# Designing a nanobody against a UPF0033 domain-containing protein

The target is a bacterial UPF0033 domain-containing protein.

Target sequence: MSESVATLDITREVCPMTYVRTKLRLETLEAGAVLEIILRGSEPLKNVPRSAREEGHEVVSLDAREDGTHRLVLRKQGR

Starting nanobody, numbered sequentially along the chain: QVQLQESGGGLVQAGGSLRLSCAASGRTLSDGWMGWFRQAPGKEREFVAAVIWSKDRTYNADSVKGRFTISRDNAKNTVSLQMNSLKPEDTAVYYCAAEVKSPDSGTYYAYWGQGTQVTVSS

Predicted structure:
């Protein structure tokens, strides 16, 4: 039984690849799965959670980290 | 380490076809995605097509739908991109990319090939 959270690091990506990478990772997951995303910069902070919500996924949390990155947690919804 | 090698680029007239191939070496790919991106001069890199290994699914960008087909060789960590009905606006460097889980951290990263030039003349 696996309980591990999938983690995606897009701190080295820029628009539009930040959400493209996120969407592709979500496509590998099943509904209900949790995805942790490490991101950096004002553009991904605004656009990745917004685009995920527009595609019907849940934004569980978004927290700043001490190293200047942010931890975004998404839950994949059915589709 | 994963290394990606593209092949099949070149010069072709509008309306023509090319087939790109990309082989991954170094690790077995069993989850994640593998696919193609492209970048024209002065433009942002854009998604073209990808295969999702675990789901036997493919995805194409709208701009190439119906003209480009991505396919996989399950035994060889290889994807191919058949490009038909090529247009001058398809001119770009095409990059192979693969998503790989780091064995140390469990984090997913993308690895990129060096790119292959596709030039479509009118």

All structures and binding outcomes below are computed predictions, and none has been measured experimentally.

## 1. Y108W, A110D

Both changes lie in the binder's CDR3. In the starting design, the initial reference, Y108 rests against and hydrogen-bonds to target R25 and forms a backbone hydrogen bond with target T7. A110 contacts target R21.

The modelled interaction gets stronger, and this mutant becomes the reference. W108 gives up the hydrogen bonds but lies across target R25 and T28, while D110 and the binder's unchanged E99 form salt bridges with R21. The broader ring and the added charge pairing may both help, outweighing the contacts that binder T107 loses with target T7 and D9.

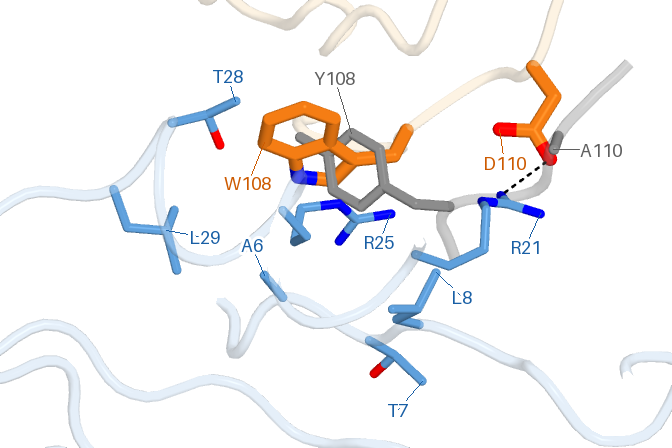
Y108W and A110D near target T7, R21, R25 and T28, with old side chains in gray, new ones in orange and target residues in blue. Throughout, dashed lines are the polar contacts of just the one model drawn; some don't hold up in repeat predictions, and the text doesn't count them.

## 2. E99D, W108Y, D110A

This mutant shortens CDR3 residue E99, which pairs with target R21 and R25. It also reverts W108, against R25 and T28, and D110, paired with R21.

Predicted affinity is lower, so the reference stands. D99 keeps both salt bridges and Y108 bonds to the backbone of target T7 and D9, but the T28 contact and the salt bridge from position 110 disappear. The extra backbone bonding apparently cannot replace them.

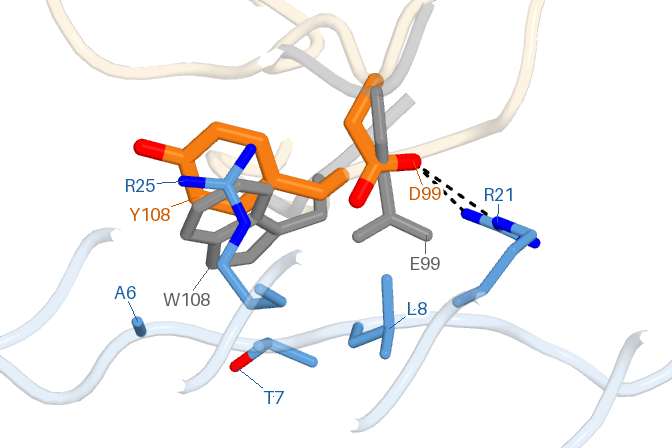
W108Y and E99D near target T7, R21 and R25, with the old binder laid onto the new pose.

## 3. E99D, S105T

Binder E99, bridging target R21 and R25, is again shortened. CDR3 residue S105, which has no stable contact with the target, becomes threonine.

The modelled interaction is essentially unchanged, and neither change is kept. D99 pairs only with R25, and T105 stays free. The link from position 99 to R21 seems dispensable, perhaps because binder D110 already engages that arginine.

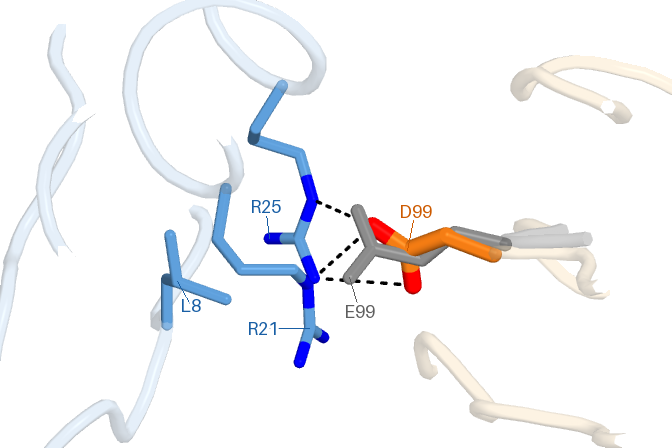
E99D beside target L8, R21 and R25.

## 4. W53L, S54K, E99D

The shortening of binder E99, paired with target R21 and R25, now accompanies two CDR2 changes. W53 makes no lasting contact, and S54 only grazes target T28.

Predicted affinity is higher, and all three changes enter the reference. D99 holds R25, neither L53 nor K54 engages the target steadily, and binder A50 now meets target L24. Since E99D brought no gain in mutant 3, the CDR2 changes may act indirectly by adjusting how the loop sits.

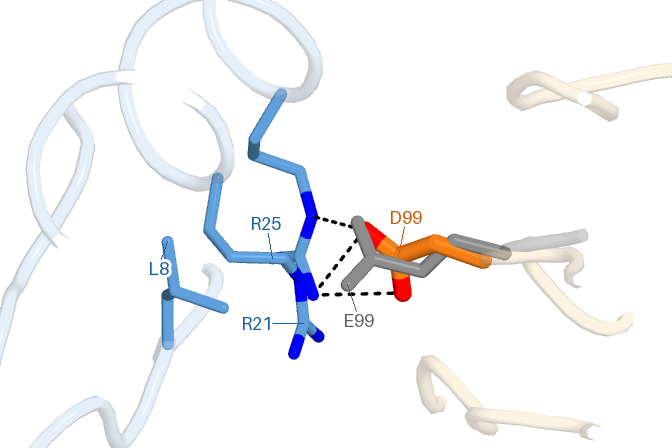
E99D with target L8, R21 and R25.

## 5. I52T, Y59F

In CDR2, I52 lies against E27 and T28 of the target helix. Binder Y59 rests on target K23 and E27 and hydrogen-bonds to E27.

Predicted affinity stays about level, and the reference is retained. T52 and F59 preserve the packing, although the tyrosine's hydrogen bond is gone. Binder K55 also loses its bond to the E27 backbone, and binder W108 its contact with T28. The site appears to tolerate these conservative replacements.

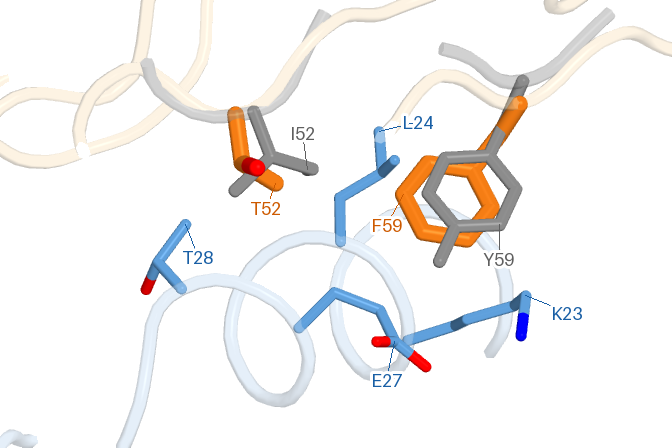
I52T and Y59F near target K23, L24, E27 and T28.

## 6. I52Y, D110V

Binder I52, against target E27 and T28, becomes a large aromatic residue. D110, the partner of target R21, becomes valine.

The modelled interaction gets much weaker, and the mutant is dropped. Y52 reaches target L24 as well, but binder A50 loses that contact, and V110 merely brushes R21. The tyrosine may crowd the helix, while valine offers the arginine neither a charge nor a broad face.

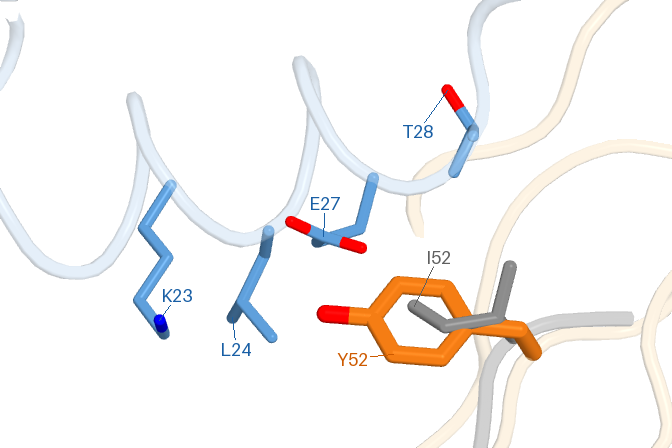
I52Y against target K23, L24, E27 and T28.

## 7. W33L, R57Y, Y59H

CDR1 residue W33 covers target L24 and T28. In CDR2, R57 is marginally in contact with target E27, and Y59 lies along K23 and E27, hydrogen-bonding to the latter.

Predicted affinity is far lower, so nothing is kept. L33 still reaches L24 and T28, Y57 remains marginal, and H59 retains only packing with E27. Binder F37 and A50 lose target V20 and L24, respectively. Leucine may fill the tryptophan's space too poorly to seat the helix, though its effect is not isolated.

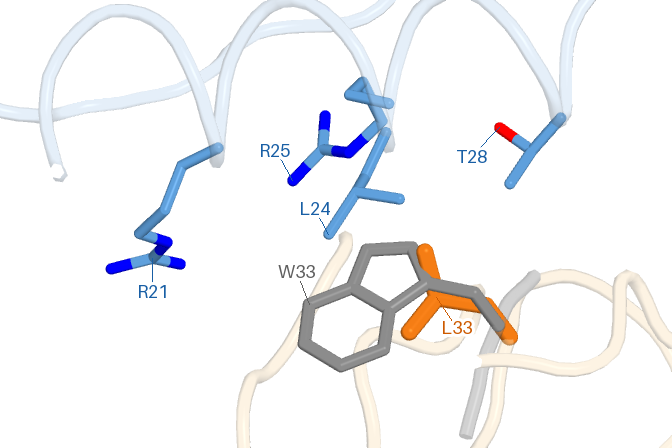
W33L near target R21, L24, R25 and T28.

## 8. D56G, D104R, D110Y

Three binder aspartates are replaced. D56 in CDR2 and D104 in CDR3 have no stable target partner, whereas D110 forms a salt bridge with target R21.

The modelled interaction gets stronger, making this the new reference. Y110 lies against R21, and G56 and R104 make no persistent contact. An aromatic ring can suit arginine's flat guanidinium group and long aliphatic stem, which may compensate for the salt bridge. The other changes could contribute through loop shape or overall charge.

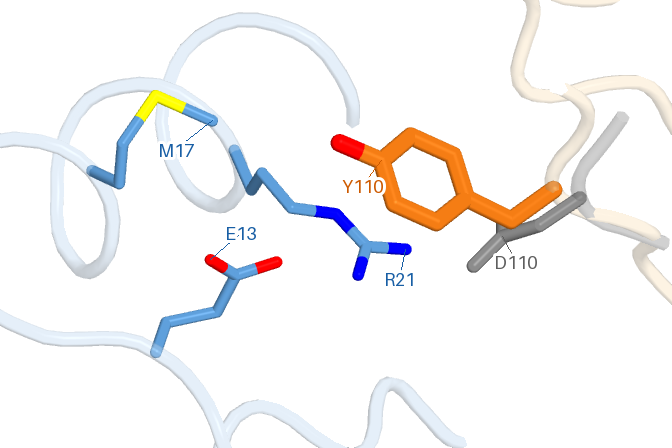
D110Y beside target E13, M17 and R21.

## 9. G32R, D99N

CDR1 residue G32, just within reach of target T28, becomes arginine. Binder D99, paired with target R25, becomes its neutral amide.

Predicted affinity is much lower, and the reference stays. The mutant has no reliable docking position, so its contacts cannot be interpreted. Removing the acid opposite R25 while adding a positive charge near that arginine is a plausible cause.

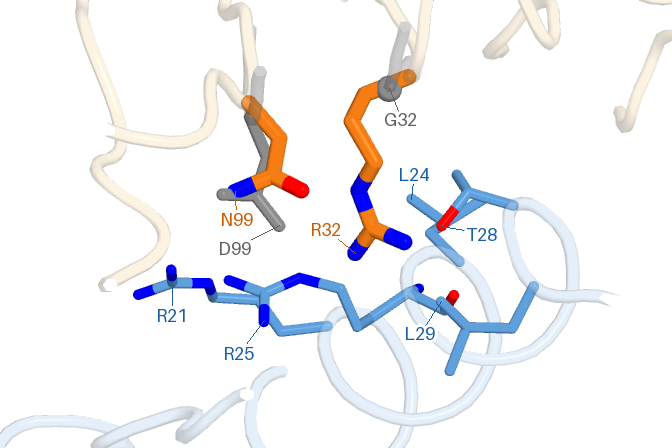
D99N and G32R near target R21, L24, R25 and T28, with the mutant laid onto the earlier design's pose.

## 10. A50S, Y59P

Both changes are in CDR2, where A50 contacts target L24, and Y59 provides packing with target K23 and E27 and a hydrogen bond to E27.

There is little change in predicted affinity, and the mutant is not adopted. S50 and P59 each only skim L24. The tyrosine's contacts therefore appear less important than their extent suggests.

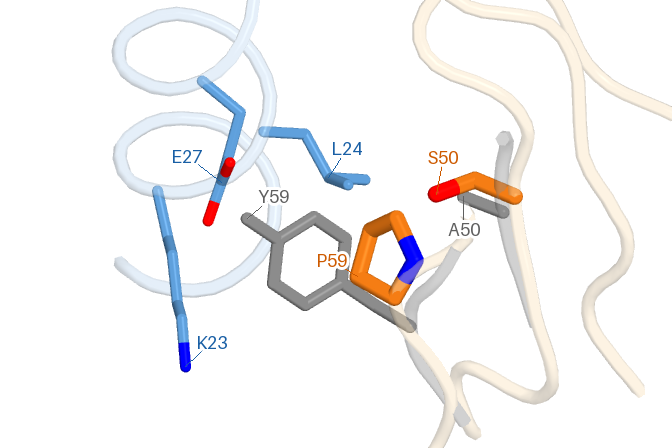
Y59P and A50S with target K23, L24 and E27.

## 11. Y59K, Y110E

Two binder tyrosines become charged: Y59, alongside target K23 and E27, and Y110, against target R21.

The modelled interaction gets weaker, leaving the reference in place. K59 and binder R57 form salt bridges with E27, and E110 forms one with R21. However, K59 also approaches target K23, E110 approaches target E13, and binder A50 loses target L24. Repulsion from these like-charged neighbours may offset the new pairs.

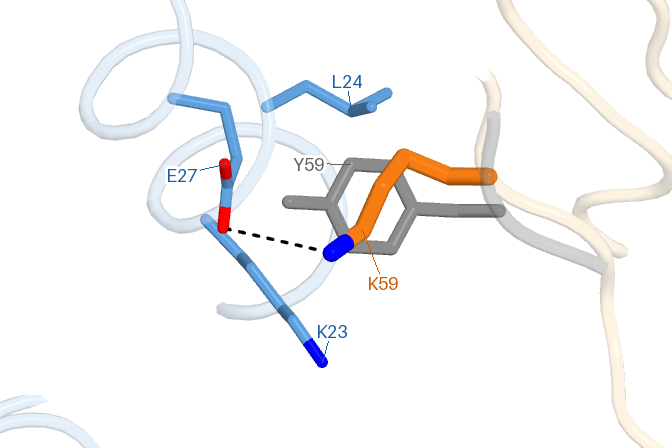
Y59K near target K23, L24 and E27.

## 12. A50I, I52V, W108D

Binder A50, against target L24, is enlarged, and I52, against E27 and T28, is trimmed. W108, which rests on target R25, becomes aspartate.

Predicted affinity is far lower, and the changes are discarded. The complex cannot be modelled with confidence. Isoleucine may be too bulky beside L24, and aspartate cannot cover R25 as a ring does, despite its complementary charge.

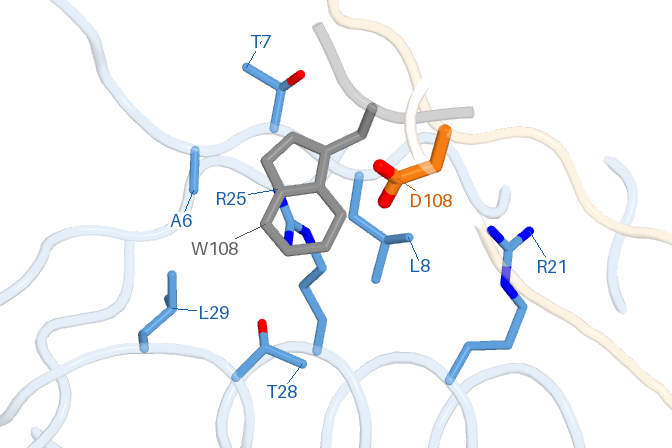
W108D near target R21, R25, T28 and L29.

## 13. D99R, W108Y, Y110W

In CDR3, the charge of D99, which pairs with target R25, is reversed. W108 on R25 and Y110 on target R21 exchange ring types.

The modelled interaction is greatly weakened, and the reference holds. No dependable binding arrangement emerges. An arginine facing R25 is the likeliest problem, although the altered rings may also fit poorly.

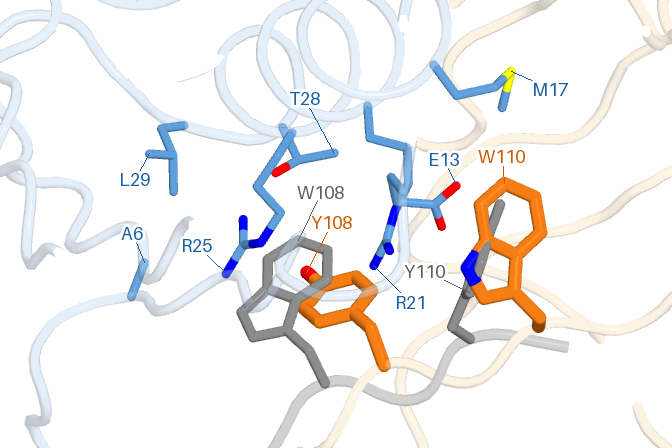
W108Y and Y110W near target M17, R21, R25 and T28.

## 14. D99E, W108Y, Y110A

Three CDR3 positions return to their starting residues. D99 and W108 currently engage target R25, and Y110 engages target R21.

Predicted affinity is lower, so the reversions are not kept. E99 bridges both arginines and Y108 still lies on R25, but A110 hardly reaches R21. As in mutant 2, the smaller pair at 108 and 110 seems to cover the arginines less well.

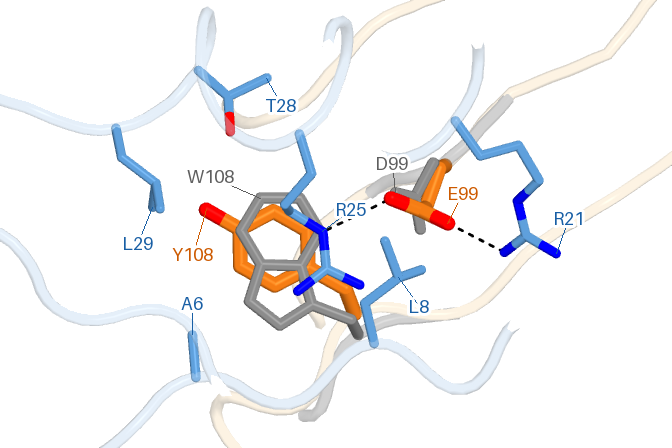
W108Y and D99E beside target R21, R25 and T28.

## 15. K101E, R104S, Y110D

CDR3 loses two basic residues, K101 and R104, neither in steady contact with the target. Y110, against target R21, returns to aspartate.

With these changes the modelled interaction gets weaker, and the reference is unchanged. D110 restores the salt bridge with R21, while E101 and S104 remain unengaged. This agrees with mutant 8, but again a preference for tyrosine cannot be separated from the effect of charge elsewhere.

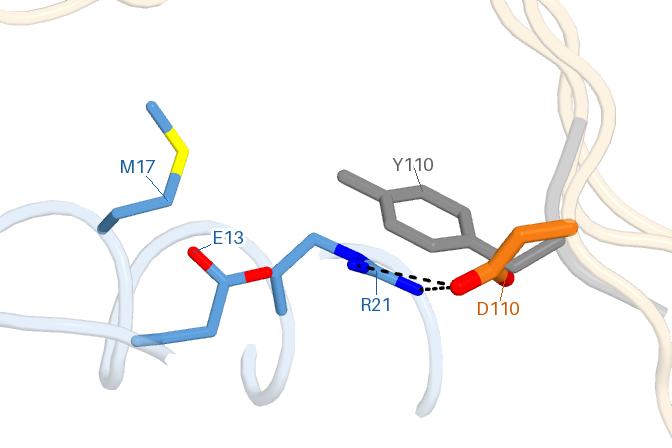
Y110D with target E13, M17 and R21.

## 16. G32W, I52T, Y59D

The binder positions changed are G32, close to target T28; I52, against E27 and T28; and Y59, along K23 and E27.

Predicted affinity is lower, and the mutant is set aside. W32 still only grazes T28, T52 keeps the packing, and D59 pairs with K23 but leaves E27. Binder K55 loses its bond to the E27 backbone, as in mutant 5. Because I52T was tolerated there, suspicion falls on the bulk at 32 or an acid placed near E27.

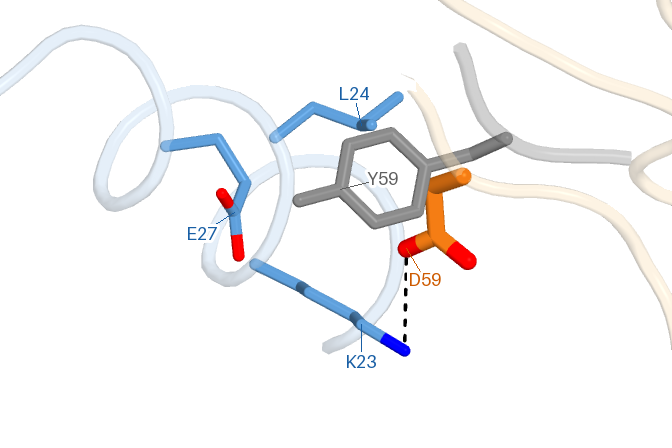
Y59D near target K23, L24 and E27.

## 17. W33M, D99W

Binder W33, covering target L24 and T28, becomes methionine. D99, the partner of target R25, becomes tryptophan.

The outcome is a much weaker modelled interaction, and neither change is carried forward. The binder's placement is too uncertain to assign contacts. Loss of the ring over L24, loss of the acid and crowding near R25 could each contribute.

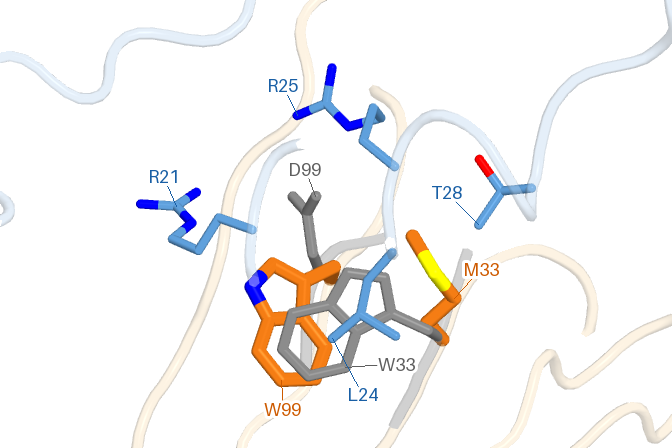
W33M and D99W near target R21, L24, R25 and T28, with the mutant laid onto the earlier design's pose.

## 18. W33L, K55N, Y59K

Binder W33 lies on target L24 and T28, and Y59 on K23 and E27. CDR2 residue K55 hydrogen-bonds to the backbone of target E27 and L29, despite the nearby positive charge of target K76.

Predicted affinity is far lower, and the reference remains. L33 keeps its neighbours and K59 pairs with E27, but N55 disengages and binder A50 loses L24. The loss resembles that of mutant 7, again implicating W33L. Asparagine may also be too short to reach the end of the target helix.

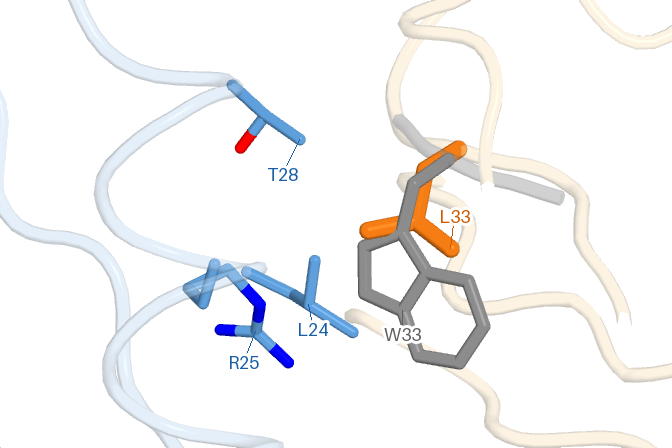
W33L against target L24, R25 and T28.

## 19. G32L, A50I, Y59I

Branched hydrophobic residues replace binder G32, near target T28; A50, against L24; and Y59, along K23 and E27.

The modelled interaction gets much weaker, and the changes are not kept. No credible complex is predicted. A50I is shared with mutant 12, suggesting little spare room beside L24, though losing glycine at 32 may also distort CDR1.

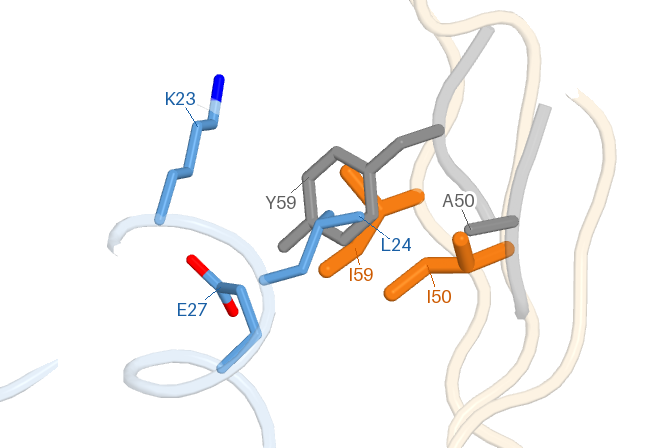
Y59I and A50I near target K23, L24 and E27.

## Final design and what the predictions favor

The best design is mutant 8, which carries W53L, S54K, D56G, E99D, D104R, Y108W and A110Y. Its predicted affinity is far higher than that of the starting nanobody, and its interface is modelled with confidence.

Final sequence: QVQLQESGGGLVQAGGSLRLSCAASGRTLSDGWMGWFRQAPGKEREFVAAVILKKGRTYNADSVKGRFTISRDNAKNTVSLQMNSLKPEDTAVYYCAADVKSPRSGTWYYYWGQGTQVTVSS

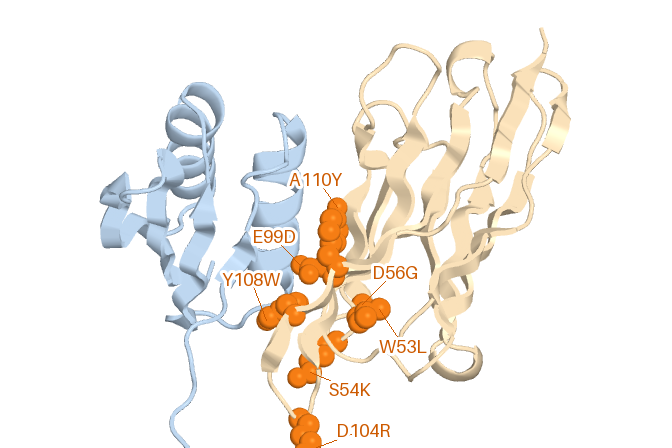
The final complex, with the target in pale blue, the binder in pale orange and side chains that differ from the start as orange spheres.

The predictions favor a binder that covers the target's helical face from M17 to T28. Framework F37 and F47 meet target V20, with F37 also on M17, although neither was varied. Around target L24 and T28, the preferred binder residues are a large aromatic at 33, a small residue at 50 and a medium, branched one at 52. Binder K55 bonds to the backbone at the helix end, while position 59 is more permissive, accepting phenylalanine or proline.

Target R21 and R25 appear best served by an acid and aromatic rings together: aspartate or glutamate at binder position 99, tryptophan at 108 and tyrosine at 110. Most changes were made in combination, so these preferences remain inferences. The predictions argue against removing the acid at 99, shrinking W33 or adding bulk at 32, 50 or 52. They also discourage trading the rings at 59 and 110 for charges, since the salt bridges on offer there lie close to like-charged target residues.